# Shaping a nanobody against YerC/YecD

The target is YerC/YecD, a TrpR-related protein from Bacilli, and the sequence used may be one domain of it. The binding site is a mostly helical surface near its C-terminus, where hydrophobic side chains lie among charged ones.

Target sequence: MRIDQLKEQDIETFFKAVMSLENVDECYDFFDDLMTLKEMKIFLMRFNVAQMLLDGKTYQEIEEETHASTAIISRVKRSCEEGNQSYQLLRDRLVKQDRLIIEEAQGFKH

Starting nanobody: QVQLVESGGGLVQAGGSLRLSCAASGSIRSINIPGWYRQAPGKQRELVAAILRYGVLEYADSVKGRFTISRDNAKNTVYLQMNSLKPGDTAVYYCNLIQIDLTSYDNYWGQGTQVTVSS

Predicted complex (target, then binder):
Amino acid sequence: MRIDQLKEQDIETFFKAVMSLENVDECYDFFDDLMTLKEMKIFLMRFNVAQMLLDGKTYQEIEEETHASTAIISRVKRSCEEGNQSYQLLRDRLVKQDRLIIEEAQGFKH
Amino acid sequence: QVQLVESGGGLVQAGGSLRLSCAASGSIRSINIPGWYRQAPGKQRELVAAILRYGVLEYADSVKGRFTISRDNAKNTVYLQMNSLKPGDTAVYYCNLIQIDLTSYDNYWGQGTQVTVSS
């Protein structure tokens, strides 16, 4: 992992801080304090590229929607194929959250 | 602040097809879960089909392979294509929209449309 090349205590403290965020409002506040708007747009673009690749979208469709270069799309694609599968894990968790919302809103049991 | 209007219900013979439409108007959020539910006389309302995020489709086991849910985001319309209809599909069909907020959700229902499948 490229992150392993960074000082371990700094990375661990940062990840524990991120994991301590309790809701979306706290995420907005923390990342607004941490990042410039330009930096956040780049992170969102890479996340959106990953999601569109998992949707089976073409490079042309991804370029039109996200304005990402083919070089960036290819780099994200390598992460999806050769990395830690984190984009798929989070995607599956978000879909599971949608199922739970249906059950709660409609009064269904598991 | 969201209104849902169903159409396309009616009487059909077993083996036939119907296409339900649900037009949504008002303040539609980008993250939402449209769906179709049905309620037969004397039974509880049940999920028929829903579109979860990323286009993940959810179907009741009893309709898999026969029904197809789809959406047209430009028209804010959700469809239910019902093929190979059976008398057991007879019910009032309701359009539903769940809109996901940052910390909560809003749940909207249509008035329902009757589907009757004769043997």

Numbering is sequential along each chain, not by an antibody scheme. All structures and changes in binding here come from prediction, not measurement. Each step makes substitutions in the nanobody and is compared with the reference, the best design so far.

## CDR2 and CDR3 along the helical face

Step 1 combines Tyr54→Phe, Tyr105→Asp and Asn107→Leu, and ranks level with the reference, the starting design. In CDR2, Phe54 keeps the tyrosine's contacts with target Gln51, Arg91, Leu94 and Val95. CDR3 loses hydrogen bonds to target Ala105 and Gln106, but new ones from the framework may compensate.

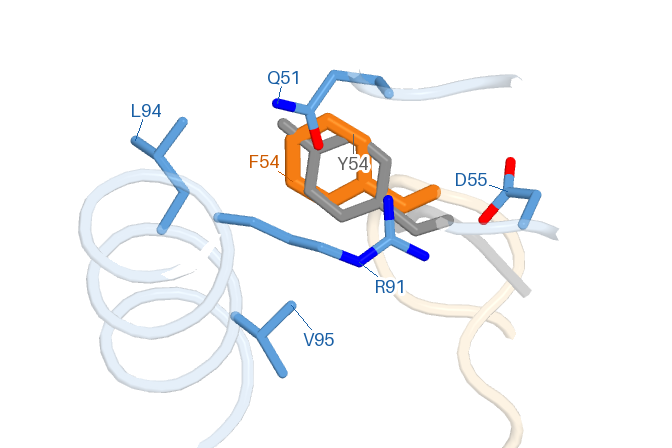
Tyr54→Phe near target Gln51, Arg91, Leu94 and Val95, with the old side chain gray, the new one orange and target residues blue. Dashes in these pictures mark polar contacts in a single prediction; the text follows the consensus of the predictions, so the two can differ.

With Asn96→Lys, Thr103→Val and Tyr105→Lys in step 2, the ranking is essentially unchanged. Lys105 trades some aromatic packing for a salt bridge to target Glu104, Lys96 drops the hydrogen bond to target Gln106, and Val103 stays peripheral. Gains and losses may cancel.

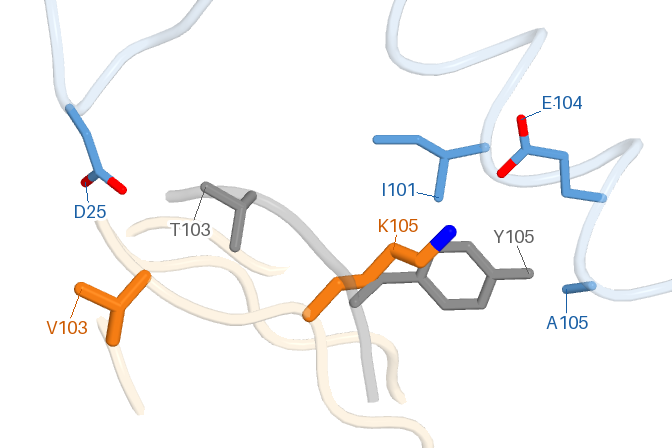
Tyr105→Lys and Thr103→Val with target Asp25, Ile101, Glu104 and Ala105.

Step 3, Leu52→Asp, Arg53→Glu and Asn96→Ile, ranks far lower. No reliable complex emerges to inspect. Leu52 originally lies against target Asp98, Arg99 and Ile102, and Arg53 pairs with that aspartate, so two new acids plausibly repel it.

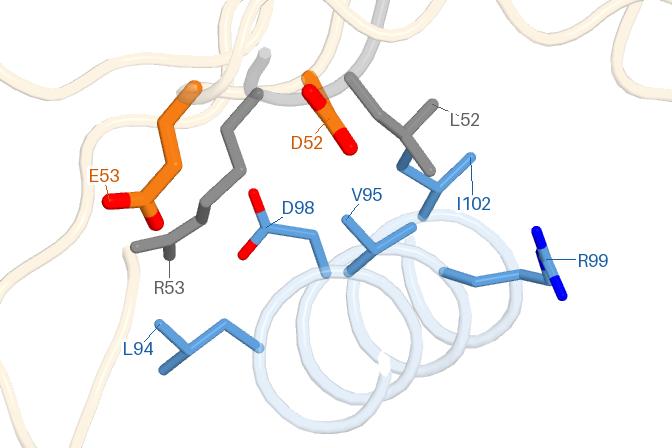
Leu52→Asp and Arg53→Glu with target Leu94, Asp98, Arg99 and Ile102.

For Ala50→Pro, Leu52→Lys and Ile100→Val in step 4, the predicted effect is negative. Pro50 reaches target Ile102 and Val100 still meets target Ile101, but Lys52 shifts from target Arg99 and Ile102 toward Val95. A positive charge may fit poorly here too, though proline could also strain CDR2.

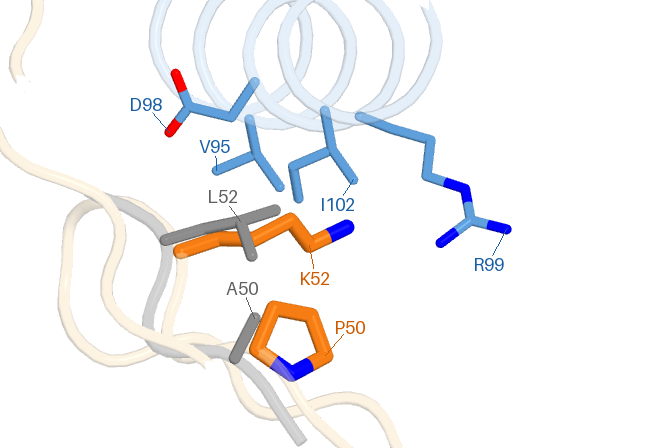
Leu52→Lys and Ala50→Pro with target Val95, Asp98, Arg99 and Ile102.

Step 5 brings Ile33→Val, Leu52→Asp and Ile100→Pro, and comes out far behind in the prediction. Its placement on the target is uncertain. All three original side chains touch target Ile101 or Ile102, so the loss of hydrophobic cover is a possible cause.

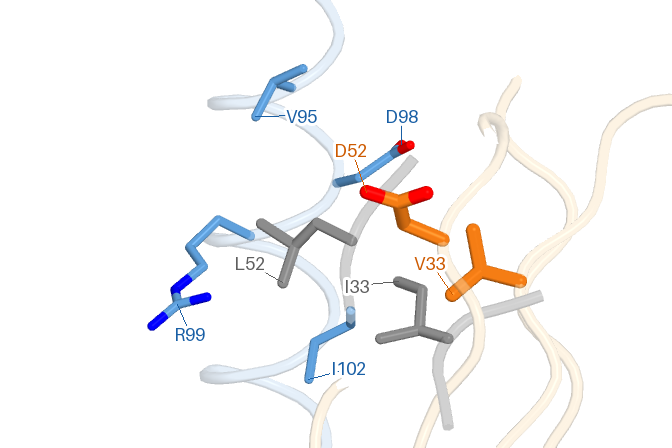
Leu52→Asp and Ile33→Val with target Val95, Asp98, Arg99 and Ile102.

Leu52→His, Arg53→His and Asn107→Trp make step 6 rank much worse, again without a dependable binding geometry. Rigid rings may not fit where the old side chains meet target Asp98 and Gln106. Every replacement of Leu52 so far accompanies a decline, although none is tested alone.

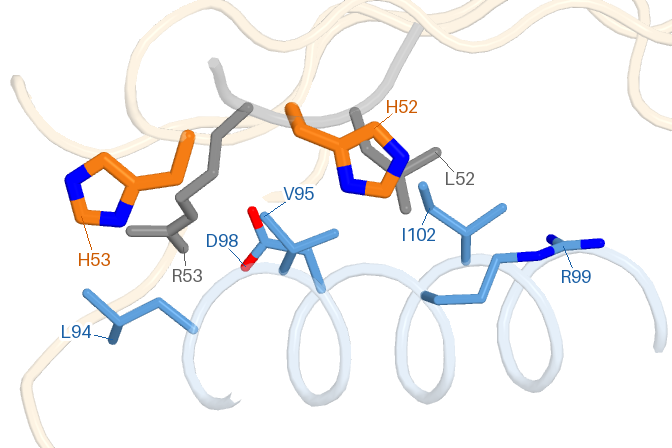
Leu52→His and Arg53→His with target Leu94, Asp98, Arg99 and Ile102.

## The tip of CDR2

Step 7 pairs Arg53→Ser with Tyr54→Phe and ranks higher, becoming the reference. Ser53 gives up the salt bridge to target Asp98, but keeps the backbone hydrogen bond and adds one from its hydroxyl. Phe54 exchanges target Val95 for Phe47 while retaining Gln51, Arg91 and Leu94. The smaller neighbour may let the ring settle differently, since Phe54 does not reach target Phe47 in step 1.

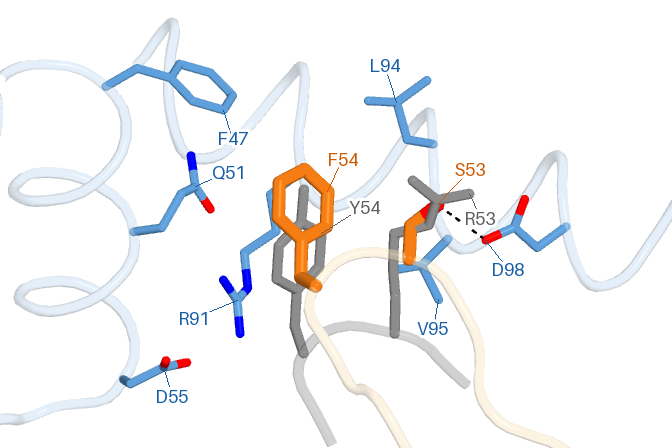
Tyr54→Phe and Arg53→Ser with target Phe47, Gln51, Arg91, Leu94 and Asp98.

Carrying Phe54→Val and Asn96→Arg, the step 8 design is expected to be a weaker binder. Of the ring's target partners, valine reaches only Leu94, suggesting that it is too short. Arg96 moves its hydrogen bond from target Gln106 to the backbone of target Ile102, and framework contacts with target Phe108 disappear.

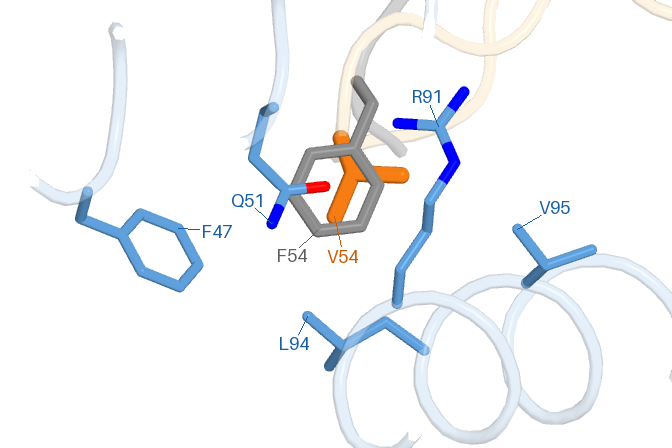
Phe54→Val with target Phe47, Gln51, Arg91 and Leu94.

In step 9, Phe54→Asp, Val56→Ser and Thr103→Pro have a strongly negative predicted effect. Asp54 forms a salt bridge with target Arg91 and Pro103 meets target Asn23, but the ring's packing is gone and Ser56 only grazes target Val95. An exposed ion pair probably cannot repay so much lost nonpolar burial.

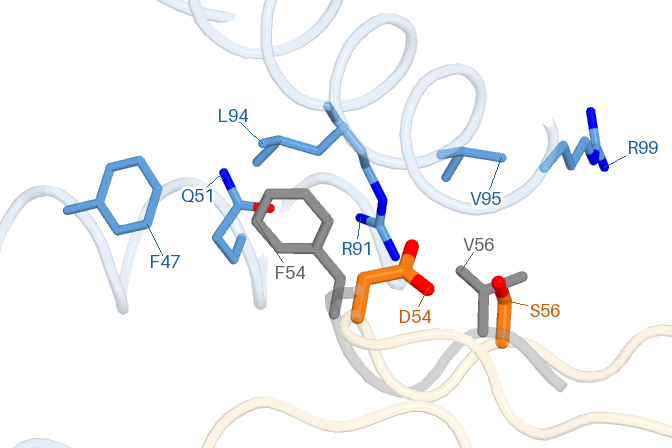
Phe54→Asp and Val56→Ser with target Phe47, Arg91, Leu94 and Val95.

## The CDR loops around target Val24, Ile101 and Phe47

Step 10, with Ile31→Leu, Ile100→Val and Leu102→Ile, comes out ahead in the prediction and is the new reference. Binder Ile102 adds target Val24 to the leucine's contacts with Glu22 and Asn23. Val100 still rests on target Ile101, and Leu31 remains marginal. A subtle improvement in shape is plausible, but no single substitution can take the credit.

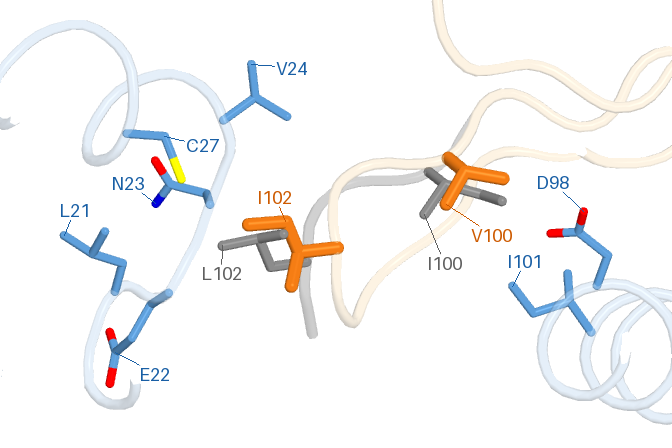
Leu102→Ile and Ile100→Val with target Glu22, Asn23, Val24 and Ile101.

Ala50→Leu and Phe54→Tyr, in step 11, rank lower. Tyr54 keeps the phenylalanine's partners and Leu50 gains target Ile102, yet binder Ile33, Ile102 and Asn107 all lose contacts. Extra bulk at either position may nudge the nanobody out of place.

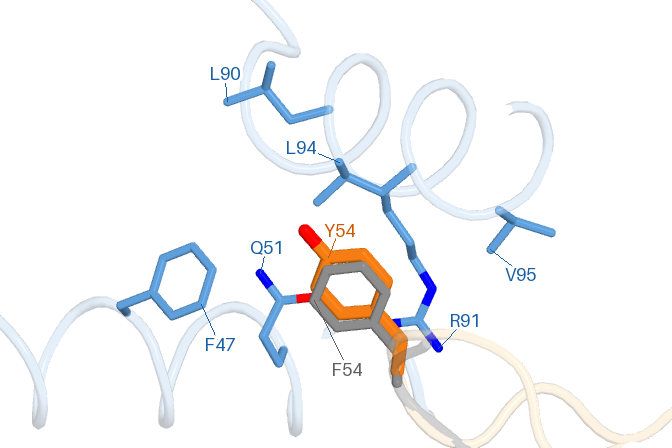
Phe54→Tyr with target Phe47, Gln51, Arg91 and Leu94.

Step 12 introduces Leu31→Ile, Gly55→Asp and Val100→Ile, and ranks worse. Local contacts are unchanged and explain little, though binder Ile102 leaves target Val24. The two reversions may matter, or Asp55, which makes no lasting target contact, may restrict a turn that suits glycine.

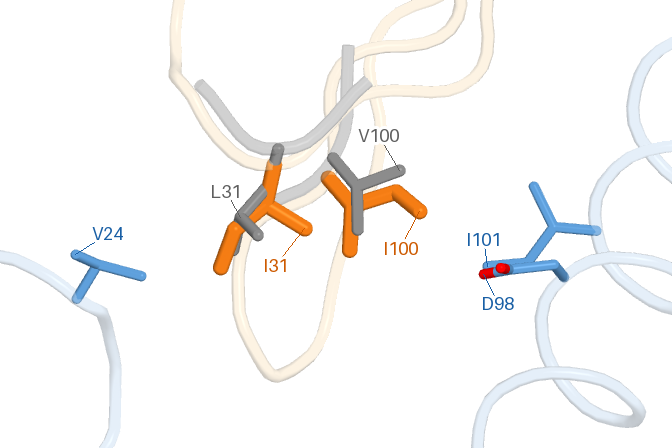
Val100→Ile and Leu31→Ile with target Val24, Asp98 and Ile101.

The predicted effect of step 13, Leu31→Tyr with Phe54→Leu, is negative. Tyr31 gains a hydrogen bond to target Asp98, and Leu54 touches the same residues as the ring. However, binder Asp101 loses its hold on target Asn23 and Val24. Tyrosine may displace CDR3, or leucine may fill the ring's space less well.

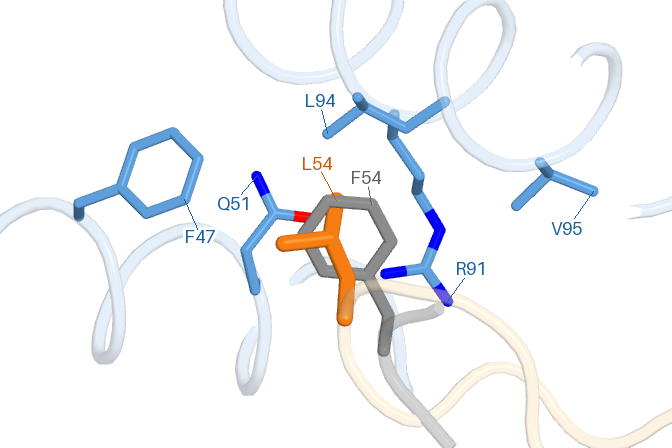
Phe54→Leu with target Phe47, Gln51, Arg91 and Leu94.

With Ile33→Leu, Phe54→Arg and Asp101→Glu, step 14 is expected to be a much weaker binder. Leu33 preserves its contacts, but Arg54 abandons target Phe47, Arg91 and Leu94 and pairs with target Asp55. The longer Glu101 loses the hydrogen bond to the backbone of target Val24. Either loss could outweigh the new salt bridge.

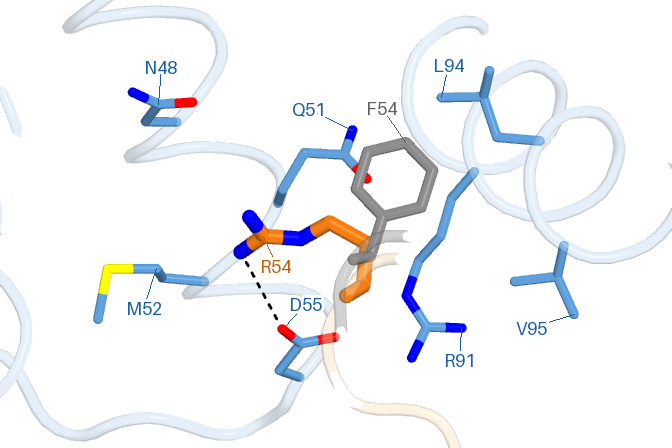
Phe54→Arg with target Gln51, Asp55, Arg91 and Leu94.

Step 15 joins Ile33→Lys to Phe54→Ala and ranks far lower. In CDR1, Lys33 forms a salt bridge with target Asp98 but leaves target Ile101 and Ile102, while Ala54 retains only target Gln51. Once more, charge pairing seems a poor exchange for hydrophobic packing.

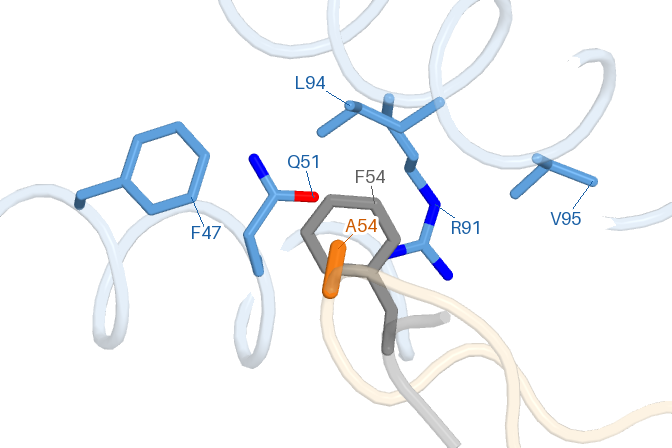
Phe54→Ala with target Phe47, Gln51, Arg91 and Leu94.

## The flanks and tip of CDR3

Gln99→Leu and Asp106→Glu leave step 16 about even in the ranking, so the reference stays. Neither position contacts the target consistently, before or after. Binder Ile102 loses target Val24 here too, suggesting that this contact alone is not decisive.

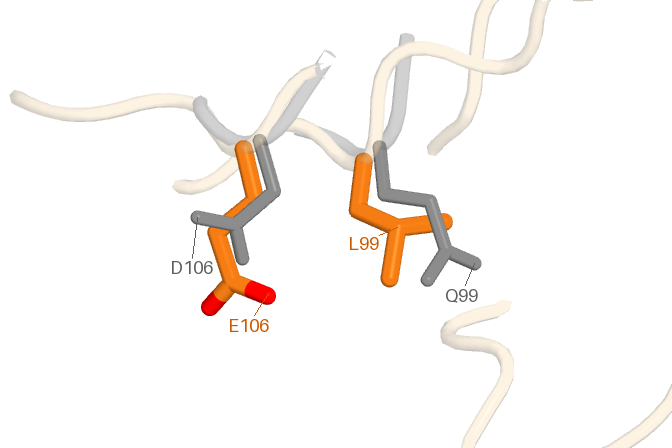
Gln99→Leu and Asp106→Glu, with no target residue close enough to be drawn.

Step 17, Asn96→Glu, Ile102→Tyr and Asn107→Met, comes out behind in the prediction. Both asparagines' hydrogen bonds to target Gln106 vanish, with Met107 instead lying against target Glu104 and Ala105. Tyr102 misses target Val24, and binder Ile33 leaves the target's two isoleucines. Step 1 tolerates similar hydrogen-bond losses, so the cost may be cumulative.

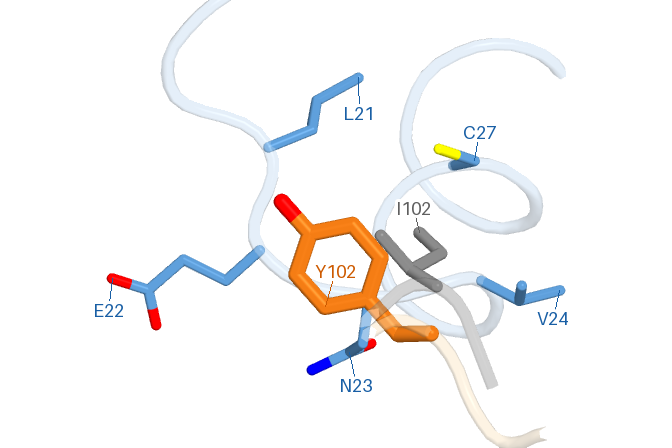
Ile102→Tyr with target Glu22, Asn23 and Val24.

## The whole interface

The best design comes from step 10 and carries Ile31→Leu, Arg53→Ser, Tyr54→Phe, Ile100→Val and Leu102→Ile. It ranks far higher than the start, and its interface is predicted with moderate confidence.

Final nanobody: QVQLVESGGGLVQAGGSLRLSCAASGSIRSLNIPGWYRQAPGKQRELVAAILSFGVLEYADSVKGRFTISRDNAKNTVYLQMNSLKPGDTAVYYCNLIQVDITSYDNYWGQGTQVTVSS

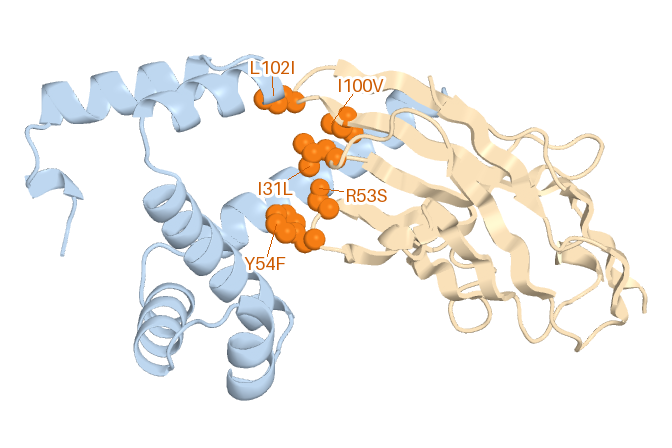
The final complex, with the target pale blue, the nanobody pale orange and side chains that differ from the start as orange spheres.

The predictions favor phenylalanine at binder position 54, against target Phe47, Gln51, Arg91 and Leu94, together with a small hydrogen-bonding Ser53 at target Asp98. They also favor keeping Leu52 across target Asp98 and Arg99, and branched hydrophobic residues at binder positions 33, 98 and 100 over target Ile101 and Ile102. In CDR3, the preferred design sets binder Asp101 and Ile102 against target residues 22–24, with Asn96 and Asn107 bonding to target Gln106. Binder positions 99, 105 and 106 appear more tolerant.

Since substitutions always come in groups, these preferences are inferences. The predictions argue against charged or polar residues at binder position 52, small or charged ones at 54, and giving up hydrophobic packing at 33 or 54 to gain a salt bridge.